Side-chain replacements in an antibody Fv against a bacterial LITAF domain-containing protein

Target, a bacterial LITAF domain-containing protein (residues cited without a prefix): MGPQTLFFNRNSFLPFLMMNEIQAAEKLQQFAVDKELPFRETALFGVKCPYCGKSDRIRTLEHPEELKDRFTAEEMKRYSALWMTVAPCGEFLGICKFCLNIIKLLENRRRAEAL

Starting Fv (heavy chain H: and light chain L:, each numbered sequentially): VH: QVQLQESGPGLVAPSQSLSITCTVSGFSLTDYDVNWVRQPPGKGLEWLGMIDDDGYEDYNSALKSRLSISKDNSKSQVFLKMNSLHTDDTARYYCARVSRASLGYWGQGTTVTVSS VL: DIVLTQSPASLSASVGETVTITCRASGNVNNLFAWYQQKQGKSPQLLVYYADRLADGVPSRFSGSGSGTQYSLKINSLQPDDFGSYYCQHLYGGLGTFGGGTKLEIK

Computed backbone of the complex, before any changes:
């Protein structure tokens, strides 16, 4: 079975795949607050939040592969599906410590871009 | 178990400086943010400022010129300093730890009276 | 700076009644919004985080709601232990502004 089969389940497929990236990012933010993510990342030096303007306060959000075994199978499928909707090209994602907006991280996490 | 405890001078004269120490246990200051909040007698809560896990500070804009927050991670202590005290600075002073984007853990508070 | 306008400032109610306390933010706080209970002589205690999530150990008769600039705390079936003061707070942008408070008294 390919890795792609693990990111979809029948009950979450249609609602989440029909979501735009903004809606998916909101749900990803809610998940991060509830799970206190990121749990091991420090803030990215020299990177300004495109939403609240604070510097040095964006943290890299853990990729689904980094969090396997921390979530139930259903939670992992949901997190992975939301991630794929926001970052379909394998982009790094960040979260601002102070406004909790989900952010795309470009240039090897040196630049933050609003969704 | 997470604990915070404030220790301050009790009575301070106007125009002098206030120093309060928040001693924490059950968590590391390199992992969590601490906020300072005060409450004048019979009045509501007033946010003073914060210091985050990386040492970033921010302050209530109305009080910023008189406030300084610092910490010593190795001693598990956070410090609040306020200069040029007024009698209006009489209050109970709290430190609190952030959890899930909220102040989930509070110290008991320490009362500071500013009086001649 | 985002200002919180909390209402009412005081409220009288009987045991068993349902009450609602409201808080309006002068700008969008992105659900970085919390409610606290403070009993006389005690430190504040977190009731609700992220607008509608109950803190650990808080009875389900408490509920938070709202988004954007409008937020509410509802207390169903008031108990004697619920009388005291309530505060809303946002932490948007690393700043932590409180509302003016609501004193909930027994009628």
């Amino acid at each position: 079975m390919g890795p792609q089969t693990l990111f979809f389940n029948r009950n979450s497929f249609l609602p989440f795949l029909m979501m735009n990236e903004i809606q998916a990012a909101e749900k990803l933010q809610q998940f991060a607050v509830d799970k206190e993510l990121p749990f091991r990342e420090t803030a990215l030096f020299g990177v300004k939040c495109p939403y609240c303007g604070k510097s040095d306060r964006i943290r890299t959000l853990e990729h689904p592969e980094e969090l396997k075994d921390r979530f139930t199978a259903e939670e992992m499928k949901r997190y992975s599906a939301l991630w794929m909707t926001v970052a379909p090209c394998g982009e790094f994602l960040g979260i601002c410590k102070f406004c909790l907006n989900i952010i795309k991280l470009l240039e090897n996490r040196r630049r933050a871009e609003a969704l | 178990q997470v604990q915070l405890q404030e220790s301050g001078p009790g009575l301070v004269a106007p125009s002098q400086s206030l120093s309060i120490t928040c001693t924490v246990s059950g968590f590391s200051l390199t992992d969590y943010d601490v906020n300072w909040v005060r409450q004048p007698p019979g009045k509501g809560l007033e946010w003073l400022g914060m210091i985050d896990d990386d040492g970033y500070e921010d302050y209530n804009s109305a009080l910023k010129s008189r406030l300084s927050i610092s910490k010593d991670n190795s001693k598990s202590q956070v410090f609040l300093k306020m200069n040029s005290l007024h009698t209006d600075d009489t209050a109970r002073y709290y430190c609190a730890r952030v959890s899930r984007a909220s102040l989930g853990y509070w110290g008991q508070g320490t009362t500071v009276t500013v009086s001649s | 700076d985002i200002v919180l306008t909390q209402s009412p400032a005081s409220l009288s109610a009987s045991v068993g009644e349902t009450v609602t306390i409201t808080c309006r933010a002068s700008g969008n706080v992105n659900n970085l919004f919390a409610w606290y209970q403070q009993k006389q002589g005690k430190s504040p205690q977190l009731l609700v985080y992220y607008a509608d999530r109950l803190a650990d150990g808080v009875p389900s008769r408490f509920s938070g709601s709202g988004s954007g600039t409008q937020y509410s705390l509802k207390i169903n079936s008031l108990q004697p232990d619920d009388f005291g003061s309530y505060y809303c707070q946002h932490l948007y942008g690393g700043l932590g502004t409180f509302g003016g408070g609501t004193k909930l008294e027994i009628k």

All structures and binding outcomes here were computed predictions, with no affinity measurements behind them.

1. L:Tyr49→Leu + L:Tyr50→Arg was predicted to weaken binding relative to the starting design, which remained the template. Both tyrosines had rested against Val33 on a target helix. L:Leu49 made no lasting contact, while L:Arg50 still reached Gln30 and Val33 and hydrogen-bonded to Gln29, but no longer packed against it. H:Arg100 also lost contact with Glu36. Thinner coverage of the helix may have been the cost.

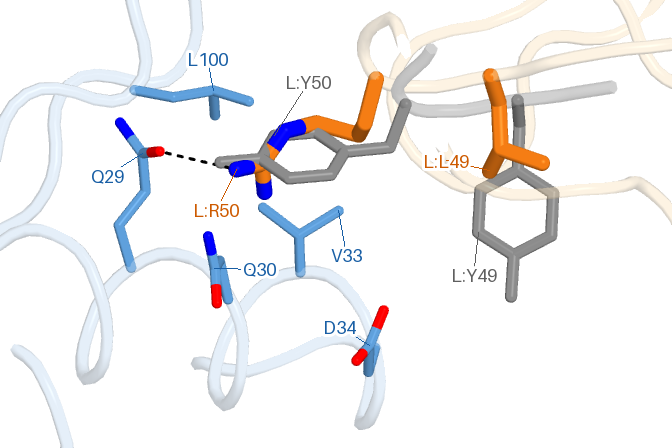
L:Tyr49→Leu + L:Tyr50→Arg, with old side chains in gray, new ones in orange, and target Gln29, Gln30, Val33, Asp34 and Leu100 in blue. These views use one predicted model apiece and draw its polar contacts as dashes; some don't hold up in repeat predictions, and the text doesn't count them.

2. For H:Asp33→Thr + H:Asp53→Ile, the predicted effect was strongly negative, and the candidate was dropped. Each aspartate had formed a salt bridge with target Lys97, which neither neutral replacement could supply. The candidate could not be placed reliably on the target, so its contacts were unknown, but the loss of negative charge around that lysine was a plausible cause.

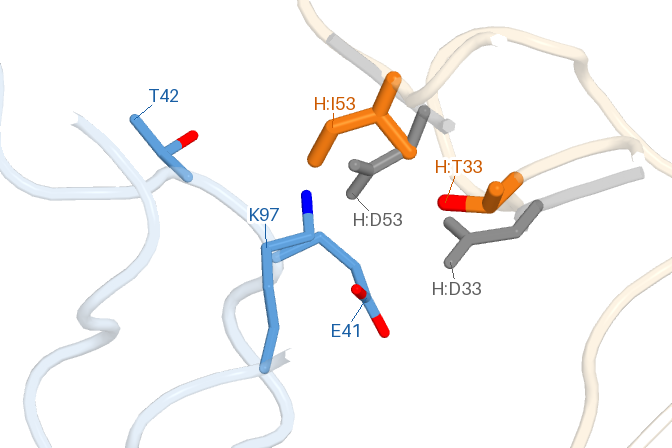
H:Asp33→Thr + H:Asp53→Ile beside target Glu41, Thr42 and Lys97.

3. L:Leu91→Gly was computed to be favorable and gave a new template. This CDR-L3 position only grazed target Phe98, before and after, so its own contacts did not explain the gain. Elsewhere, H:Arg100 acquired a backbone hydrogen bond to Glu36. Removing the side chain may have let the neighboring loops settle differently.

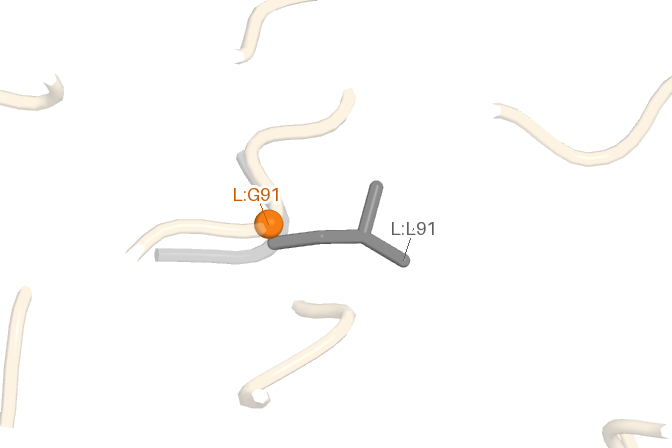
L:Leu91→Gly, with no target residue near enough to be drawn.

4. With H:Tyr56→Phe + H:Ser99→Thr, the modelled interaction got weaker, and the template stood. H:Phe56 lay against Arg57 and Phe98 as the tyrosine had, and H:Thr99, like the serine, only brushed Glu36. These nearly unchanged contacts offered little explanation. The visible loss was indirect, a salt bridge from H:Asp52 to Arg59, and could not be assigned to either replacement.

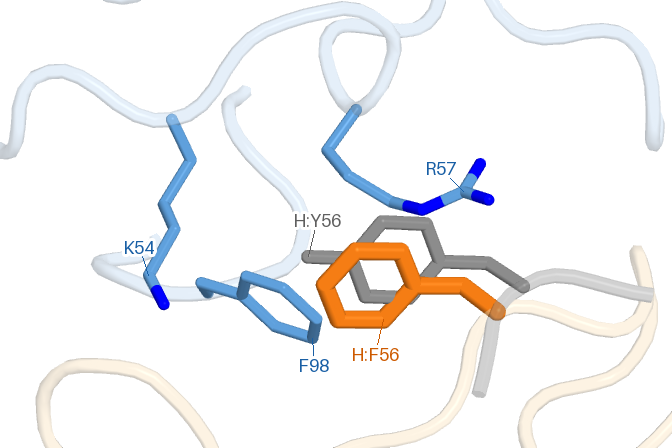
H:Tyr56→Phe near target Lys54, Arg57 and Phe98.

5. H:Asp58→Asn + L:Tyr49→Leu was predicted to weaken binding greatly and was not kept. No dependable pose emerged. In the template, H:Asp58 made only glancing contact with Phe98, whereas the framework residue L:Tyr49 covered Val33 and hydrogen-bonded to Asp34. A leucine side chain cannot form that bond, and L:Leu49 had also featured in candidate 1. This cast suspicion on it, although both candidates carried a second replacement.

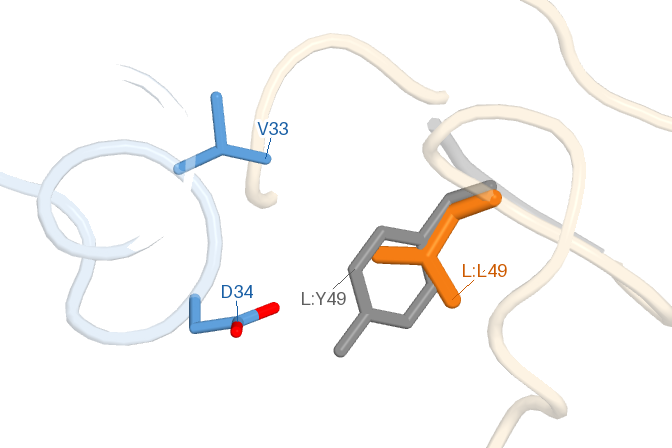
L:Tyr49→Leu beside target Val33 and Asp34, with the candidate laid onto the template's pose.

6. L:Leu32→Ile + L:Tyr50→Leu was predicted to strengthen binding, and both replacements entered the template. The Fv shifted on the target. Where L:Leu32 had touched Cys99 and Leu100, L:Ile32 met Gln29 and Val33 on the helix. L:Leu50 gave up the tyrosine's contacts with Gln29 and Gln30 and sat against Val33 and Asp34. H:Tyr56 gained a hydrogen bond to Lys54, while losses included the bridge from H:Asp52 to Arg59 and the contact of L:Tyr49 with Val33. The branched aliphatic side chains probably suited the small nonpolar surface of Val33, though their contributions could not be separated.

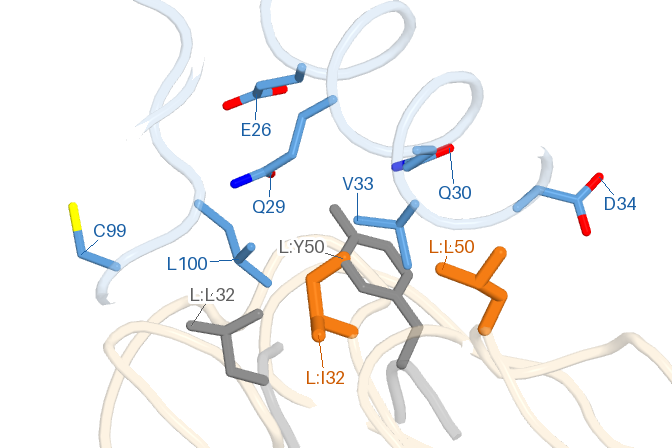
L:Leu32→Ile + L:Tyr50→Leu among target Gln29, Gln30, Val33, Asp34, Cys99 and Leu100.

7. H:Asp52→Trp + L:Ile32→Met was computed to be unfavorable, leaving the template unchanged. The tryptophan lay against Lys97 and Phe98 but forfeited the aspartate's salt bridge with Arg57. L:Met32 contacted Leu100 instead of Gln29 and Val33, and L:Asn30 lost hydrogen bonds to Glu26 and Gln30. The new packing apparently did not repay the loss of charge pairing and helix contacts.

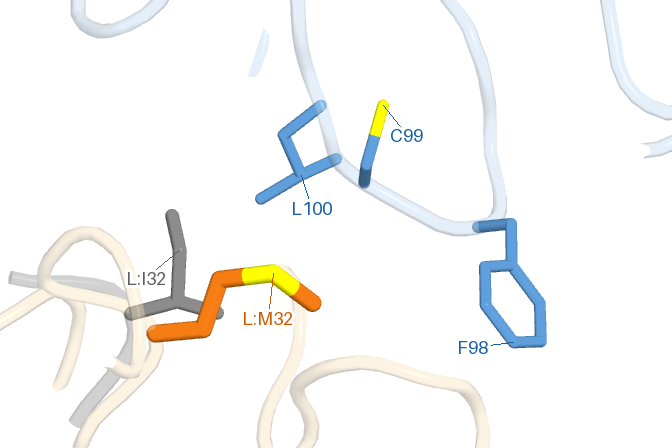
L:Ile32→Met near target Phe98, Cys99 and Leu100, with the template laid onto the candidate's pose.

8. The predicted effect of H:Tyr56→Asn + L:Leu50→Phe was negative, so neither was retained. H:Asn56 still touched Arg57 but lost Lys54 and Phe98. In an altered pose, L:Phe50 spread over Gln29, Gln30, Val33 and Leu100, and L:Ile32 picked up Cys99 and Leu100. Meanwhile, H:Asp52 and H:Asp54 lost their salt bridges with Arg57. Broader light-chain packing thus seemed to come at the expense of charge pairing in CDR-H2.

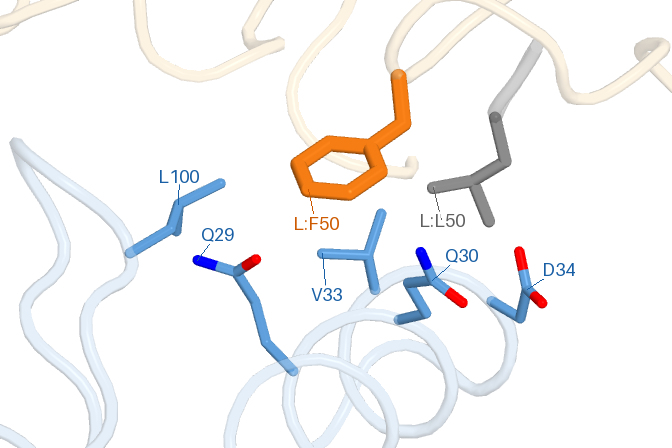
L:Leu50→Phe with target Gln29, Gln30, Val33, Asp34 and Leu100.

9. H:Asp52→Glu + H:Asp53→Tyr left predicted binding about the same, and the template was kept. The longer acid at H:52 preserved the bridge to Arg57. H:Asp53 had paired with Arg59 and Lys97 while lying close to the like-charged Glu41. The tyrosine instead hydrogen-bonded to Glu41 and Arg59 and leaned on Glu41 and Lys97. Relief of repulsion and the new contacts may have roughly offset the lost salt bridges.

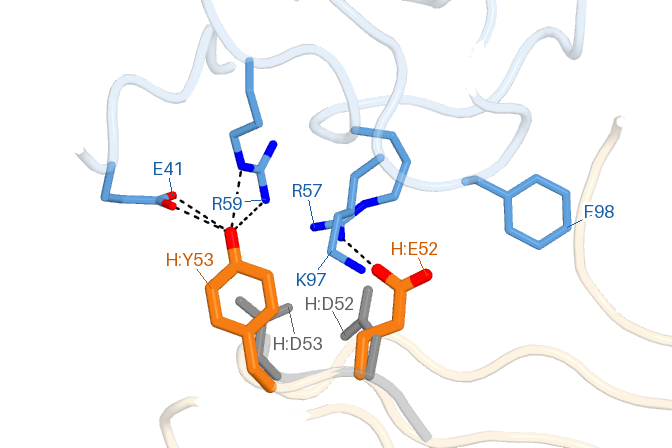
H:Asp52→Glu + H:Asp53→Tyr beside target Glu41, Arg57, Arg59, Lys97 and Phe98.

10. With L:Gly93→Gln + L:Gly94→Asn, the modelled interaction got stronger, and this candidate became the template. L:Gly93 had scarcely reached the target, but L:Gln93 packed against Cys99. L:Asn94 preserved the glycine's main-chain hydrogen bond with the Phe98 backbone and added packing on that residue. The pair probably helped by enlarging the contact between CDR-L3 and this target loop without disturbing existing interactions.

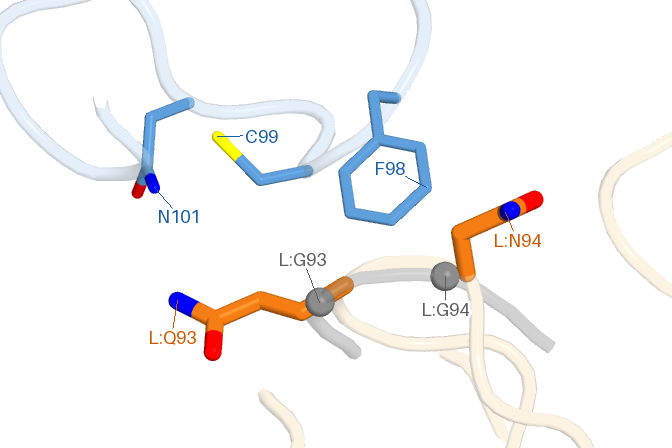
L:Gly93→Gln + L:Gly94→Asn near target Phe98, Cys99 and Asn101.

11. L:Ile32→His was predicted to weaken binding and was set aside. The isoleucine had rested on Val33, whereas the histidine touched Leu100 and hydrogen-bonded to the Phe98 backbone. The pose moved, and heavy-chain contacts were reshuffled: H:Asp33 gained Lys97 and H:Asp52 gained Arg59, but H:Asp54 lost Lys97 and H:Tyr56 lost Lys54. As a single replacement, this was the clearest evidence that L:32 was better served by aliphatic contact with the helix than by a polar ring engaged elsewhere.

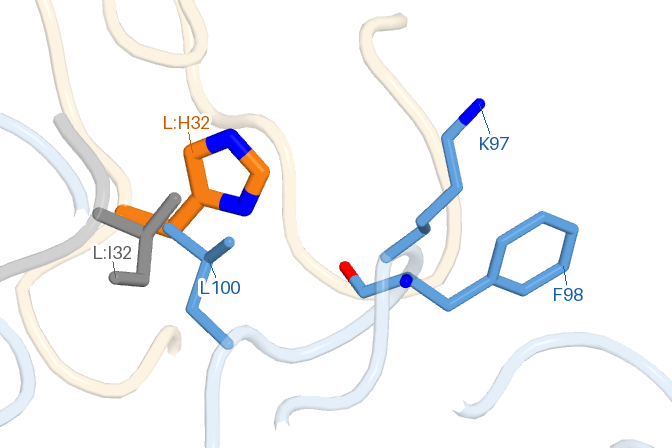
L:Ile32→His near target Lys97, Phe98 and Leu100, with the template laid onto the candidate's pose.

12. H:Asp54→Tyr + L:Arg53→Tyr was computed to be unfavorable and went no further. H:Asp54 had formed salt bridges with the cluster of Arg57, Arg59 and Lys97, and L:Arg53 had paired with Asp34. Both tyrosines found surfaces to lie on, H:Tyr54 against Glu41, Ala43, Phe45 and Arg59, and L:Tyr53 against Asp34. H:Tyr56 and H:Asp58, however, lost their packing on Phe98. Aromatic contact appeared to be a poor substitute for complementary charge at one or both sites.

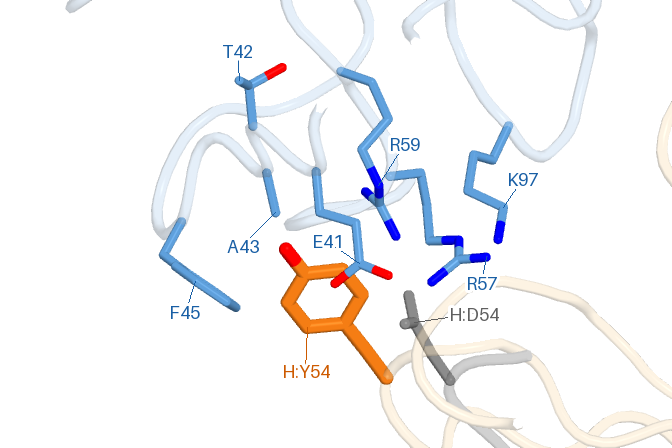
H:Asp54→Tyr among target Glu41, Ala43, Phe45, Arg57, Arg59 and Lys97.

13. For H:Ser99→Tyr + L:Ile32→Thr, the modelled interaction got much weaker, and the template stayed. In CDR-H3, the serine's hydrogen bond to Glu36 gave way to packing by the bulkier tyrosine. L:Thr32 contacted Leu100 in place of Val33, and in the shifted pose H:Asp54 lost its bridge to Lys97. The move away from Val33 echoed methionine and histidine at L:32, but the tyrosine could have contributed to the large penalty.

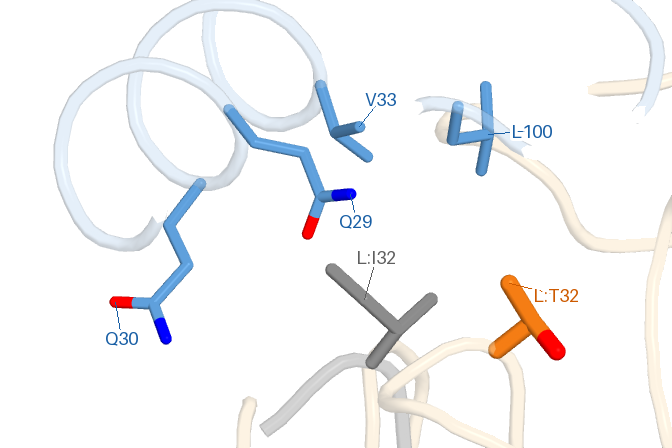
L:Ile32→Thr with target Gln29, Gln30, Val33 and Leu100.

14. H:Asp52→Tyr + L:Asn30→Tyr had a strongly negative predicted effect and was discarded. H:Asp52 had bridged to Arg57, and L:Asn30 had fitted closely against the helix, hydrogen-bonding to Gln29, Gln30 and the backbone of Glu26. The candidate's placement was too uncertain for new contacts to be read. Large rings presumably could not reproduce the charge of the one residue or the compact polar fit of the other.

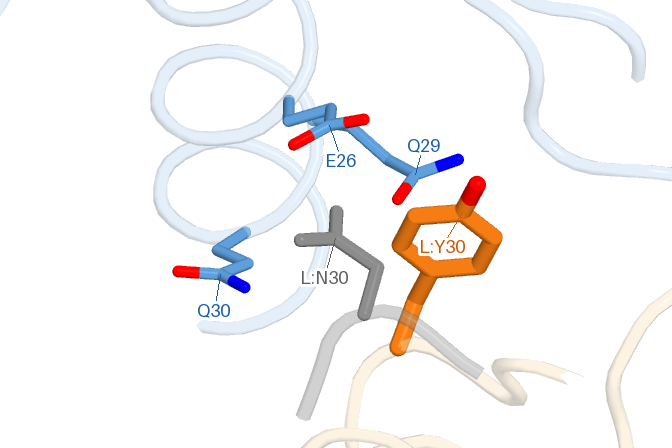
L:Asn30→Tyr beside target Glu26, Gln29 and Gln30.

15. L:Asn31→Lys + L:Tyr92→Lys was computed to be favorable and was carried into the template. L:Lys31 packed against Gln30, which the asparagine had only skimmed. L:Lys92 maintained the tyrosine's hydrogen bond to Asn101 and also bonded to the Cys99 backbone. H:Tyr56 lost packing on Lys54 and Phe98, as did H:Asp58 on Phe98. Neither lysine formed a salt bridge, so the benefit may have come from reach and hydrogen-bond donation.

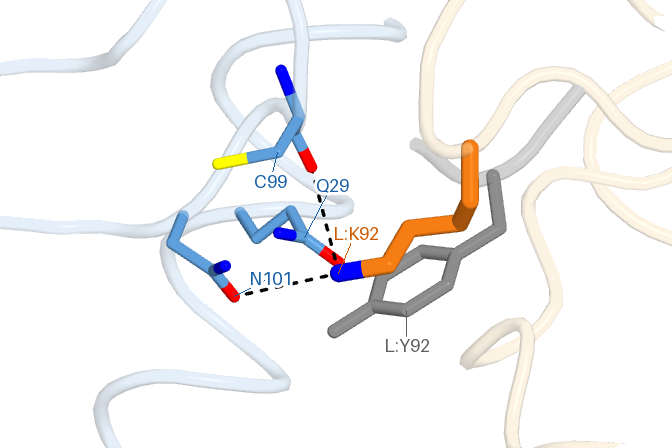
L:Tyr92→Lys near target Gln29, Cys99 and Asn101.

16. H:Asp53→Glu was computed to be roughly neutral and was not adopted. The glutamate kept the salt bridge with Lys97 and also paired with Arg59, but remained near the negative charge of Glu41. L:Lys92 lost its bond to Asn101, and L:Gln93 its packing on Cys99. The local gain and these distant losses may have cancelled.

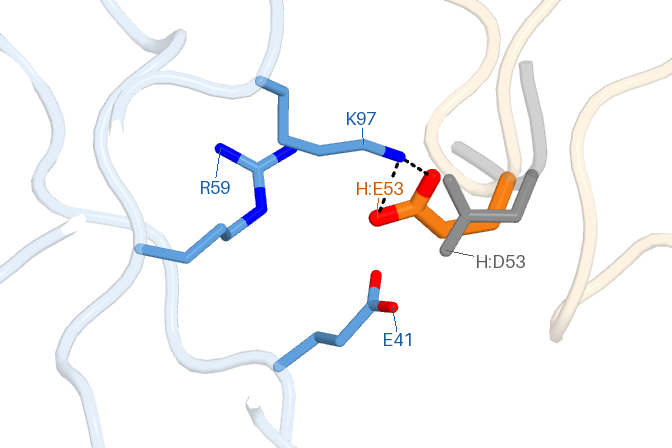
H:Asp53→Glu beside target Glu41, Arg59 and Lys97.

The best design overall was candidate 15, predicted to bind far more strongly than the start. It retained the original heavy chain and carried L:Asn31→Lys + L:Leu32→Ile + L:Tyr50→Leu + L:Leu91→Gly + L:Tyr92→Lys + L:Gly93→Gln + L:Gly94→Asn.

Final Fv: VH: QVQLQESGPGLVAPSQSLSITCTVSGFSLTDYDVNWVRQPPGKGLEWLGMIDDDGYEDYNSALKSRLSISKDNSKSQVFLKMNSLHTDDTARYYCARVSRASLGYWGQGTTVTVSS VL: DIVLTQSPASLSASVGETVTITCRASGNVNKIFAWYQQKQGKSPQLLVYLADRLADGVPSRFSGSGSGTQYSLKINSLQPDDFGSYYCQHGKQNLGTFGGGTKLEIK

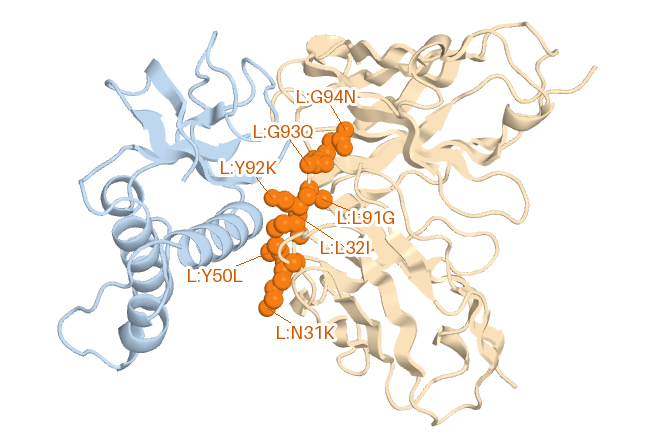
The whole final complex, with the target in pale blue, the binder in pale orange, and side chains that differ from the start as orange spheres.

Against the target's basic cluster of Arg57, Arg59 and Lys97, the predictions favored an acidic CDR-H2, especially at H:52 and H:54, with H:Tyr56 lying against Arg57. H:53, close to Glu41, was more permissive: it tolerated glutamate, or tyrosine alongside H:Glu52, without a predicted gain.

Along the target helix from Glu26 to Asp34, they favored the branched aliphatic L:Ile32 and L:Leu50 on Val33, surrounded by polar partners. L:Asn28 and L:Asn30 supplied hydrogen bonds, L:Lys31 covered Gln30, and L:Arg53 and H:Arg100 paired with Asp34, while the small H:Ser99 bonded to nearby Glu36. Against Phe98, Cys99 and Asn101, they favored polar side chains able to pack or donate hydrogen bonds, namely L:Lys92, L:Gln93 and L:Asn94, preceded by glycine at L:91.

The predictions argued against aromatic rings in place of H:Asp52, H:Asp54, H:Ser99, L:Asn30, L:Leu50 or L:Arg53, against removing H:Asp33 and H:Asp53 together, and against giving up H:Tyr56 or L:Tyr49, although all these cautions rested on paired replacements. The most consistent thing to avoid was a side chain at L:32 that left target Val33 for Leu100.